# Designing a minibinder against a DnaA C-terminal domain protein

The starting design was an 86-residue minibinder that laid its second and third helices across its target, a chromosomal replication initiator DnaA C-terminal domain-containing protein from Bradyrhizobium. Every structure and binding effect described here was computed, not measured at the bench.

Target sequence: MSGTIEAPGGRLGSIISELAQWASPDLINLSHAIIEMVERRGSAKQPSLKQIKEAVAAVAGVSVEDLSSERRDRDVKRPRKVAMALCKHMTLAGYRRIGKAFERDLTAAQRACRQLEPLIAFAGKTMSPDAAIGDWARLMLANYEHIVGAD

Starting design: MEEKAREALRRLKGFRELLREEGVDENDELVKKIQVSILYLKAYLKGGSSDSYDDKILRNVASFLINNMDDLADEVYEVVREYRSQ

The two are predicted to dock like this:
């Protein structure tokens, strides 16, 4: 009996059914992301994008300014993508706002976040609900090549 | 908390209309996020106070949205400002 359907009249089920009518995987994914965020972190205030940038820069040994710069070397490029993916995973910020935080356009932010979805999923299976941003960043950087690839 | 949720819902509906008035694409992720948030708050406001999984999640989502409403508002106003300057 896999795939137990939400009970008739369930309020989450009603939301999912309405989103399914839009035939938009982005809306369904966004709904799941909100539920996951709440299940892991409760109703707490989300971190700021600046806090995420600072934490990732510290772990990677680069400056916060490097994450917004035009540098494309591995030592900056991977932490930048990790930071963008964490912004998407840990906050309500959309790709436009994330892109601006890294001096990138919406499309670049979306591409980076999509590329790192498997790495976020891997880290999520390992990280406790209370894990610090730096712990996420450390795990993701250590497993970047294994899960995302060399570039 | 119901009063704060009703206020948050009114704000989200206002944000949705503001973005529509400025011509923001309905496929924009911010517009989608607002629509999803409206659905969650409506569901919460219709609900009971049971200990069911669905009710607990809806309460926590509503609280999360309330606690982060100002961040969402900042993003809406930033987008509106950008559209008005084009």
């Amino acid at each position: 009996m896999s795939g137990t359907i939400e009970a008739p009249g369930g309020r989450l089920g009603s939301i999912i059914s309405e989103l399914a009518q839009w035939a938009s995987p982005d809306l369904i994914n966004l709904s799941h992301a909100i539920i996951e965020m709440v299940e892991r972190r409760g109703s707490a205030k989300q971190p700021s994008l600046k806090q995420i940038k600072e934490a990732v820069a510290a772990v990677a040994g680069v400056s916060v300014e490097d994450l917004s710069s035009e540098r494309r070397d591995r030592d900056v490029k991977r932490p930048r993508k990790v930071a963008m993916a964490l912004c998407k995973h840990m906050t309500l910020a959309g790709y436009r706002r994330i892109g601006k935080a890294f001096e990138r356009d919406l499309t670049a932010a979306q591409r980076a976040c999509r590329q790192l979805e498997p790495l976020i999923a891997f880290a999520g299976k390992t990280m406790s609900p209370d894990a610090a941003i730096g712990d996420w960043a450390r795990l993701m950087l250590a497993n970047y090549e294994h899960i995302v690839g060399a570039d | 908390m119901e009063e704060k949720a009703r206020e948050a819902l009114r704000r989200l509906k206002g944000f949705r209309e503001l973005l529509r008035e400025e011509g923001v694409d309905e496929n924009d992720e911010l517009v989608k996020k607002i629509q999803v948030s409206i659905l969650y708050l409506k569901a919460y406001l219709k609900g009971g106070s049971s200990d069911s999984y669905d009710d607990k999640i809806l309460r926590n989502v509503a609280s999360f949205l309330i606690n982060n409403m100002d961040d969402l508002a900042d993003e809406v106003y930033e987008v509106v400002r950008e559209y008005r300057s084009q």

From helix 2, binder Val36, Leu39 and Tyr40 covered a largely nonpolar surface that included target Ile15, Leu19, Leu27 and Ile35. From helix 3, binder Ile57, Val61 and Phe64 gathered around target Val38. Farther along, binder Asn67 and Asn68 hydrogen-bonded to the backbone of a target loop, and a run of acidic side chains faced target Lys45, Arg96, Arg97 and Lys100. This design was the first baseline, meaning the best design so far, against which a trial was judged.

1. L39V, in helix 2, was predicted to boost binding greatly. Valine touched the same target residues as leucine had, Ile15, Glu18 and Leu19, so the contacts alone did not explain the gain. Perhaps the shorter side chain let the helix settle more comfortably. The change was carried forward.

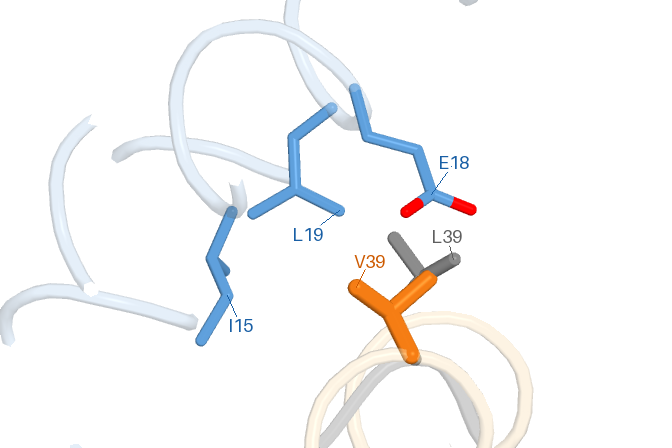
L39V beside target Ile15, Glu18 and Leu19, with the old side chain in gray, the new one in orange and target residues in blue. These views use one predicted model apiece and draw its polar contacts as dashes; only those that persist from model to model count as bonds in the text.

2. L30I+V36L+Y40F underperformed badly in silico and was set aside. Binder position 30 had no lasting target contact either way. Leu36 kept valine's partners and also reached target Leu19 and Ile34, while Phe40 kept tyrosine's packing but lost its hydrogen bond to target Ser31. Extra bulk at 36 may have crowded helix 2 against the target, though the trial did not separate the changes.

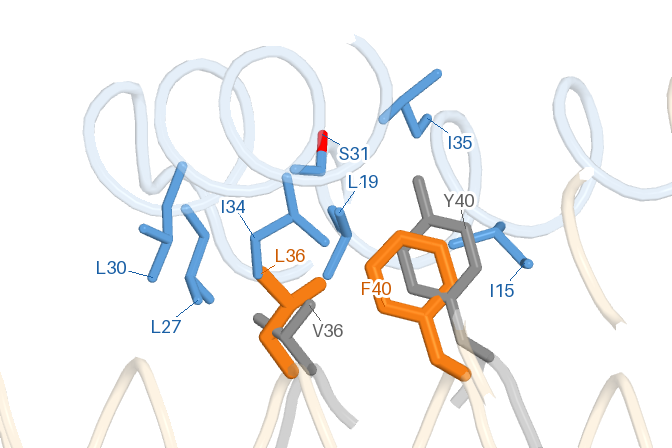
V36L and Y40F among target Ile15, Leu19, Leu27, Ser31, Ile34 and Ile35.

3. With Y53F+N68Q, both in helix 3, predicted affinity was far lower, and the baseline stood. Binder Tyr53 had hydrogen-bonded to target Glu39, and binder Asn68 to the backbone of target Gln46. The variant could not be placed reliably, so its contacts were unknown. Removing a hydroxyl and lengthening an amide side chain could have disturbed either bond.

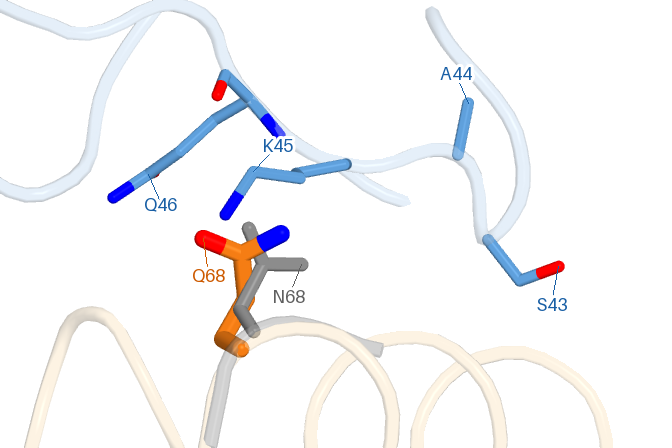
N68Q, laid onto the earlier design's pose, beside target Ser43, Ala44, Lys45 and Gln46.

4. V61L+F64N was predicted to destabilize the complex severely and was dropped. In the middle of helix 3, Val61 had rested on target Ile34 and Val38, and Phe64 on target Met37, Val38, Ser43 and Leu92. No trustworthy bound structure emerged, but a small, polar asparagine seemed poorly suited to covering that greasy patch.

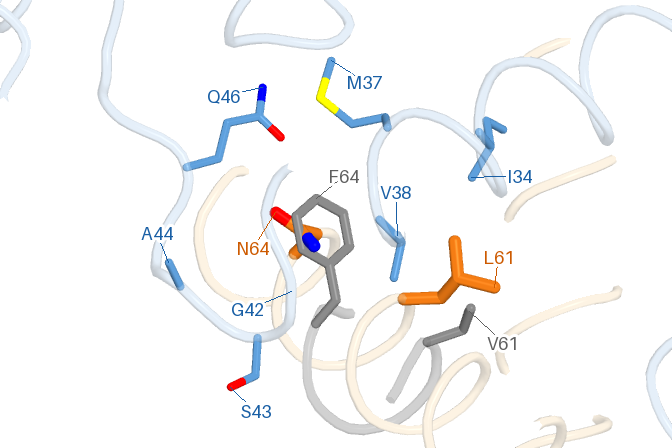
V61L and F64N with target Ile34, Met37, Val38 and Ser43.

5. D54Y+V61A+F64M underperformed the baseline by a wide margin in silico, with no dependable binding position. Binder Asp54 had accepted hydrogen bonds from the backbone of target Arg11 and Leu12, a job well suited to a carboxylate. The trial removed that group, shortened binder residue 61 and took the ring from 64, and any of these might have been costly.

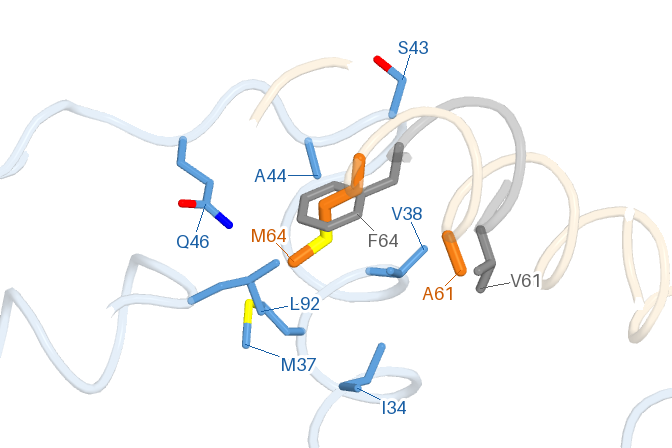
V61A and F64M with target Ile34, Met37, Val38 and Leu92.

6. V36I+Y40N+N67Q was predicted to diminish binding sharply and was not kept. Binder Val36 had sat against target Leu27, Leu30 and Ser31, binder Tyr40 had spanned target Ile15, Ser31 and Ile35, and binder Asn67 had bonded to the backbone of target Ser43. The new arrangement was uncertain, leaving the lost ring at 40 as just one plausible cause.

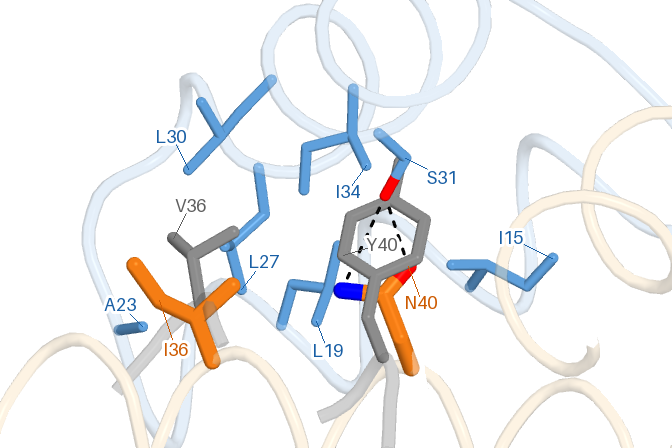
V36I and Y40N near target Ile15, Leu27, Leu30, Ser31 and Ile34.

7. For K32E+I57F+D71Q, predicted affinity was much lower, and the baseline held. Binder Lys32 had formed a salt bridge with target Asp26, as had binder Asp71 with target Lys45. Binder Ile57 had nestled among target Leu12, Ile35 and Glu39. Without a credible model of the complex, charge repulsion, a lost ion pair and crowding all remained possible explanations.

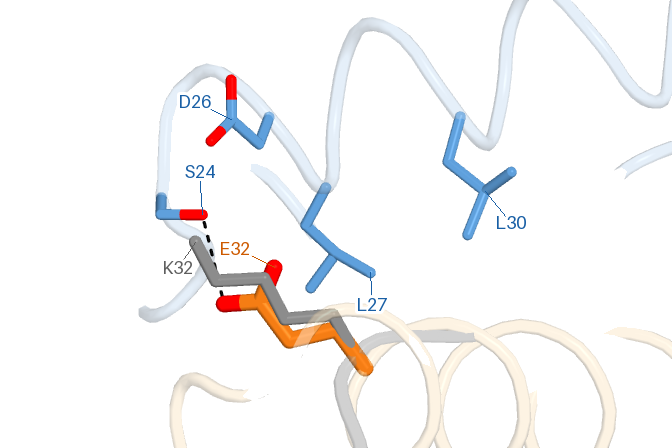
K32E beside target Ser24, Asp26, Leu27 and Leu30.

8. Y40F+D74E outperformed the baseline in silico, and both changes were adopted. Binder Phe40 gave up the hydrogen bond to target Ser31 but added target Ile34 to its packing. In helix 3, Glu74 reached target Arg97, where the shorter aspartate had made no consistent contact. Either could have supplied the gain. Since Y40F had also been part of trial 2, the missing hydroxyl probably did not account for that loss by itself.

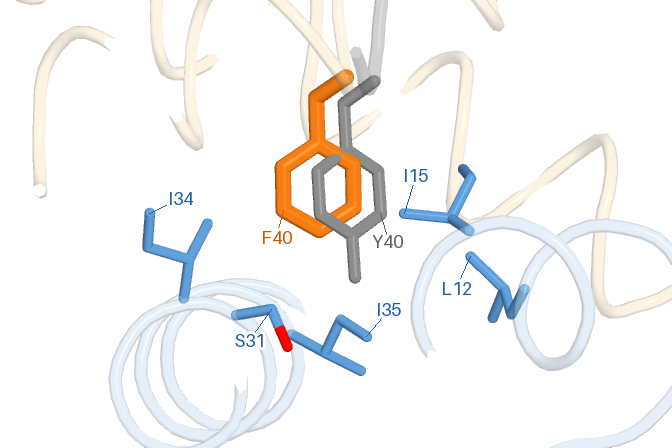
Y40F among target Leu12, Ile15, Ser31, Ile34 and Ile35.

9. F64I+E82R was predicted to destabilize the complex greatly and was discarded. The binder's placement became unreliable. Isoleucine lacked the broad ring that had stretched from target Met37 to Leu92, and arginine put a positive charge where binder Glu82 had grazed target Arg96. Both were plausible liabilities.

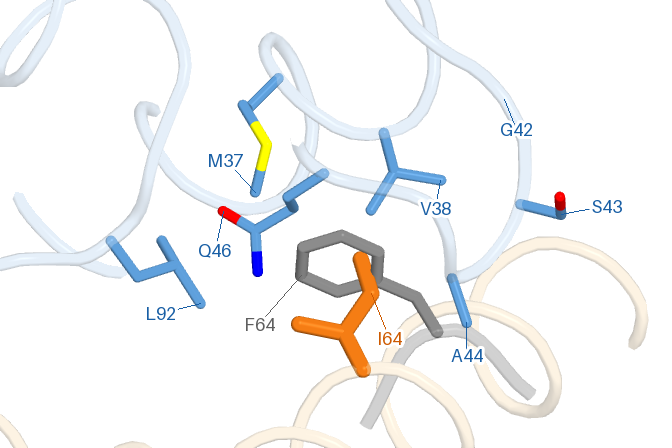
F64I with target Met37, Val38, Ser43 and Leu92.

10. With L30I+D54E+V79A, predicted affinity was higher, and all three changes entered the baseline. Binder Ile30 now brushed target Arg96, which binder Ala79 touched just as valine had. Binder Glu54 still lay against target Gly10 and Leu12, keeping the backbone hydrogen bond to target Arg11 but not the one to Leu12. Elsewhere, binder Glu75 gained a salt bridge with target Arg97, suggesting that some benefit came from a small shift in helix 3.

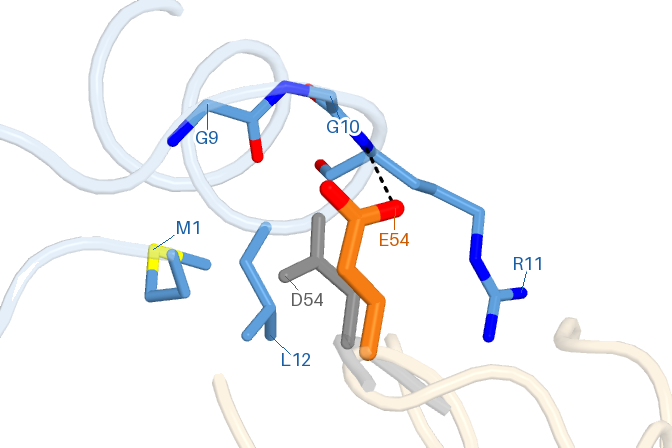
D54E beside target Gly9, Gly10, Arg11 and Leu12.

11. Y53L+F64Q was predicted to diminish binding steeply and went no further. Leucine could not replace the hydrogen bond from binder Tyr53 to target Glu39, and glutamine offered a polar amide where binder Phe64 had covered target Met37, Val38 and Leu92. These were chemical inferences only, as the variant had no well-defined position on the target.

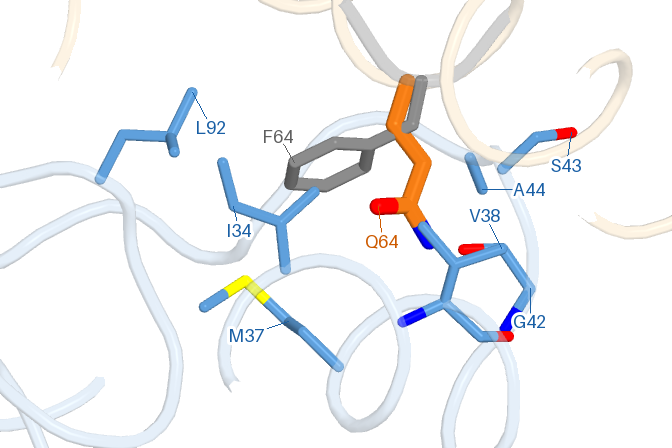
F64Q, laid onto the earlier design's pose, with target Met37, Val38, Ser43 and Leu92.

12. E75Q underperformed heavily in silico, so glutamate stayed. Binder Gln75 preserved the packing against target Ala93 and Arg97 and the hydrogen bond to the backbone of target Gly94, and even added one to the backbone of target Leu92. But its salt bridge to Arg97 was gone, as was the one between binder Glu78 and target Lys100. Although binder Asp71 picked up Arg97, the charge at 75 appeared to matter more than the extra hydrogen bonding.

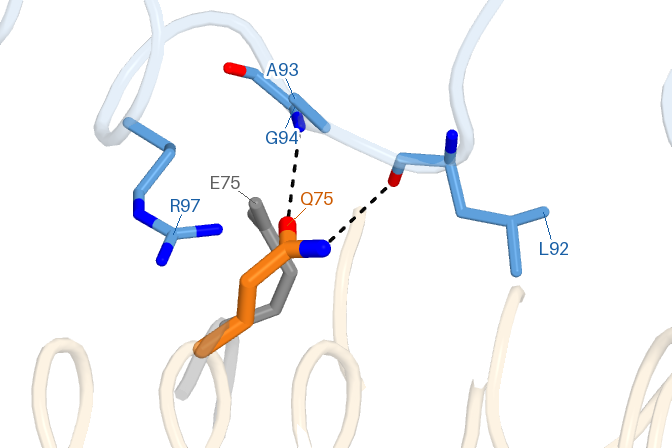
E75Q with target Leu92, Ala93, Gly94 and Arg97.

13. N68Q+L72F gave a far lower predicted affinity, and neither change was kept. Binder Asn68 had lain along target Lys45 and Gln46, bonding to the latter's backbone. Gln68 still hydrogen-bonded to Gln46, but no longer to its backbone, and leaned on target Leu92, which binder residue 72 touched before and after. The two larger side chains may have competed for room there.

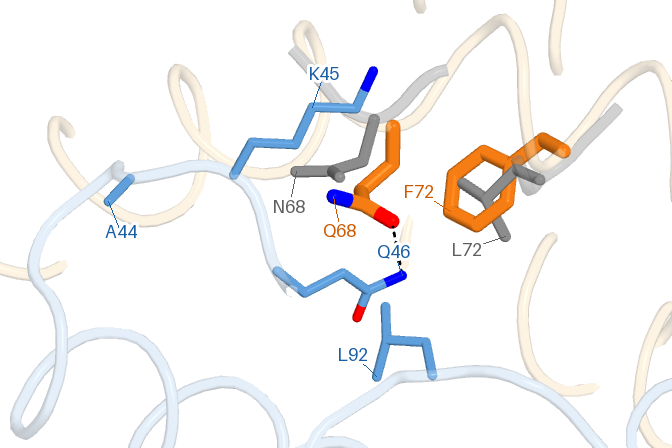
N68Q and L72F near target Ala44, Lys45, Gln46 and Leu92.

14. N68E was predicted to destabilize the complex strongly, leaving the baseline unchanged. Binder Glu68 lost asparagine's hold on target Lys45 and Gln46 and only skimmed target Leu92. Glutamate is longer and has no amide to donate a hydrogen bond. Taken with the glutamine variants, this suggested that the target loop suited both the reach and the chemistry of asparagine.

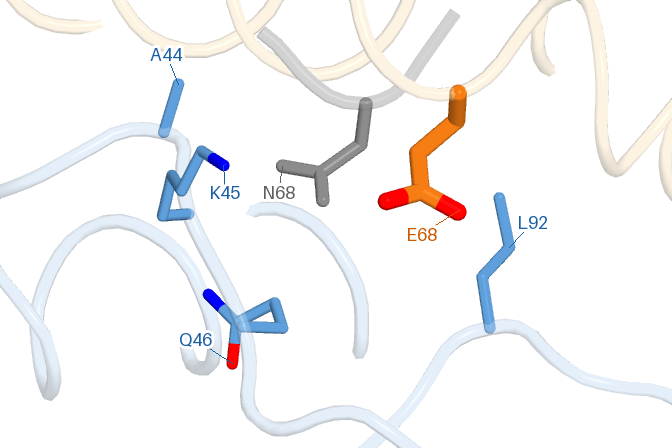
N68E near target Ala44, Lys45, Gln46 and Leu92.

15. I30L, a return to the binder's original residue, was predicted to diminish binding greatly, and isoleucine was retained. Both side chains made only glancing contact with target Arg96, so direct contact explained little. However, target Arg97 lost its packing with binder Glu74 and its salt bridge with binder Glu75. Ile30 may therefore have acted indirectly, from helix 2, by helping to position helix 3.

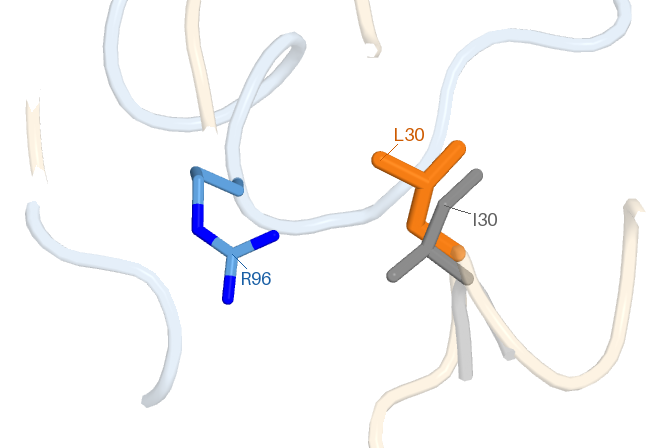
I30L beside target Arg96.

16. I30V+V36W+F40Y underperformed in silico and was not adopted. Binder Val30 stayed at the fringe of target Arg96. Binder Trp36 reached target Leu19 and Ile34 and hydrogen-bonded to target Ser31, but left target Leu30. Binder Tyr40 also bonded to Ser31, trading its packing on target Ile34 and Ile35 for Ile15. The added hydrogen bonds apparently did not make up for the altered fit, though no single change could be blamed.

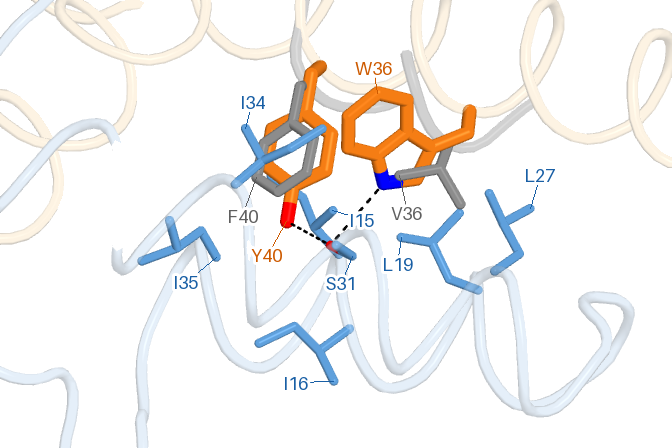
V36W and F40Y among target Ile15, Leu19, Leu27, Ser31, Ile34 and Ile35.

The best design overall came from trial 10 and carried L30I+L39V+Y40F+D54E+D74E+V79A. Its predicted affinity was far higher than that of the starting design, and its interface was modelled with confidence.

Final design: MEEKAREALRRLKGFRELLREEGVDENDEIVKKIQVSIVFLKAYLKGGSSDSYEDKILRNVASFLINNMDDLAEEVYEAVREYRSQ

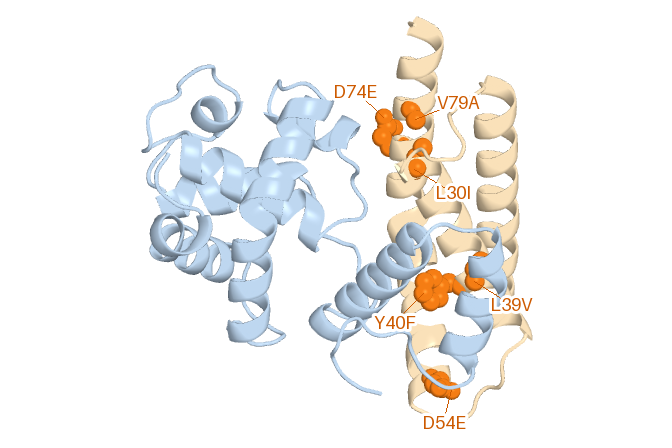
The whole final complex, with the target in pale blue, the binder in pale orange and the side chains that differ from the start as orange spheres.

For this target, the predictions favored a closely fitted nonpolar center. That meant compact valines at binder positions 36, 39 and 61, isoleucine at 57, and phenylalanines at 40 and 64, together covering target Ile15, Leu19 and the helix from Leu27 to Val38. Of these, only Val39 was tested alone. Every trial that replaced Phe64 or enlarged Val36 lowered predicted affinity, but each included other changes.

Around that center, the predictions favored Asn68 on the binder for the backbone of target Gln46, a negative charge at binder position 75 for target Arg97, and isoleucine at binder position 30, each supported by a single change. With less direct evidence, they also favored binder Tyr53 for target Glu39, an acid at binder position 54 for the backbone of target Arg11, and binder Lys32 and Asp71 opposite target Asp26 and Lys45. They argued against stripping the central rings, lengthening Asn68, and neutralizing or reversing the acidic face of helix 3.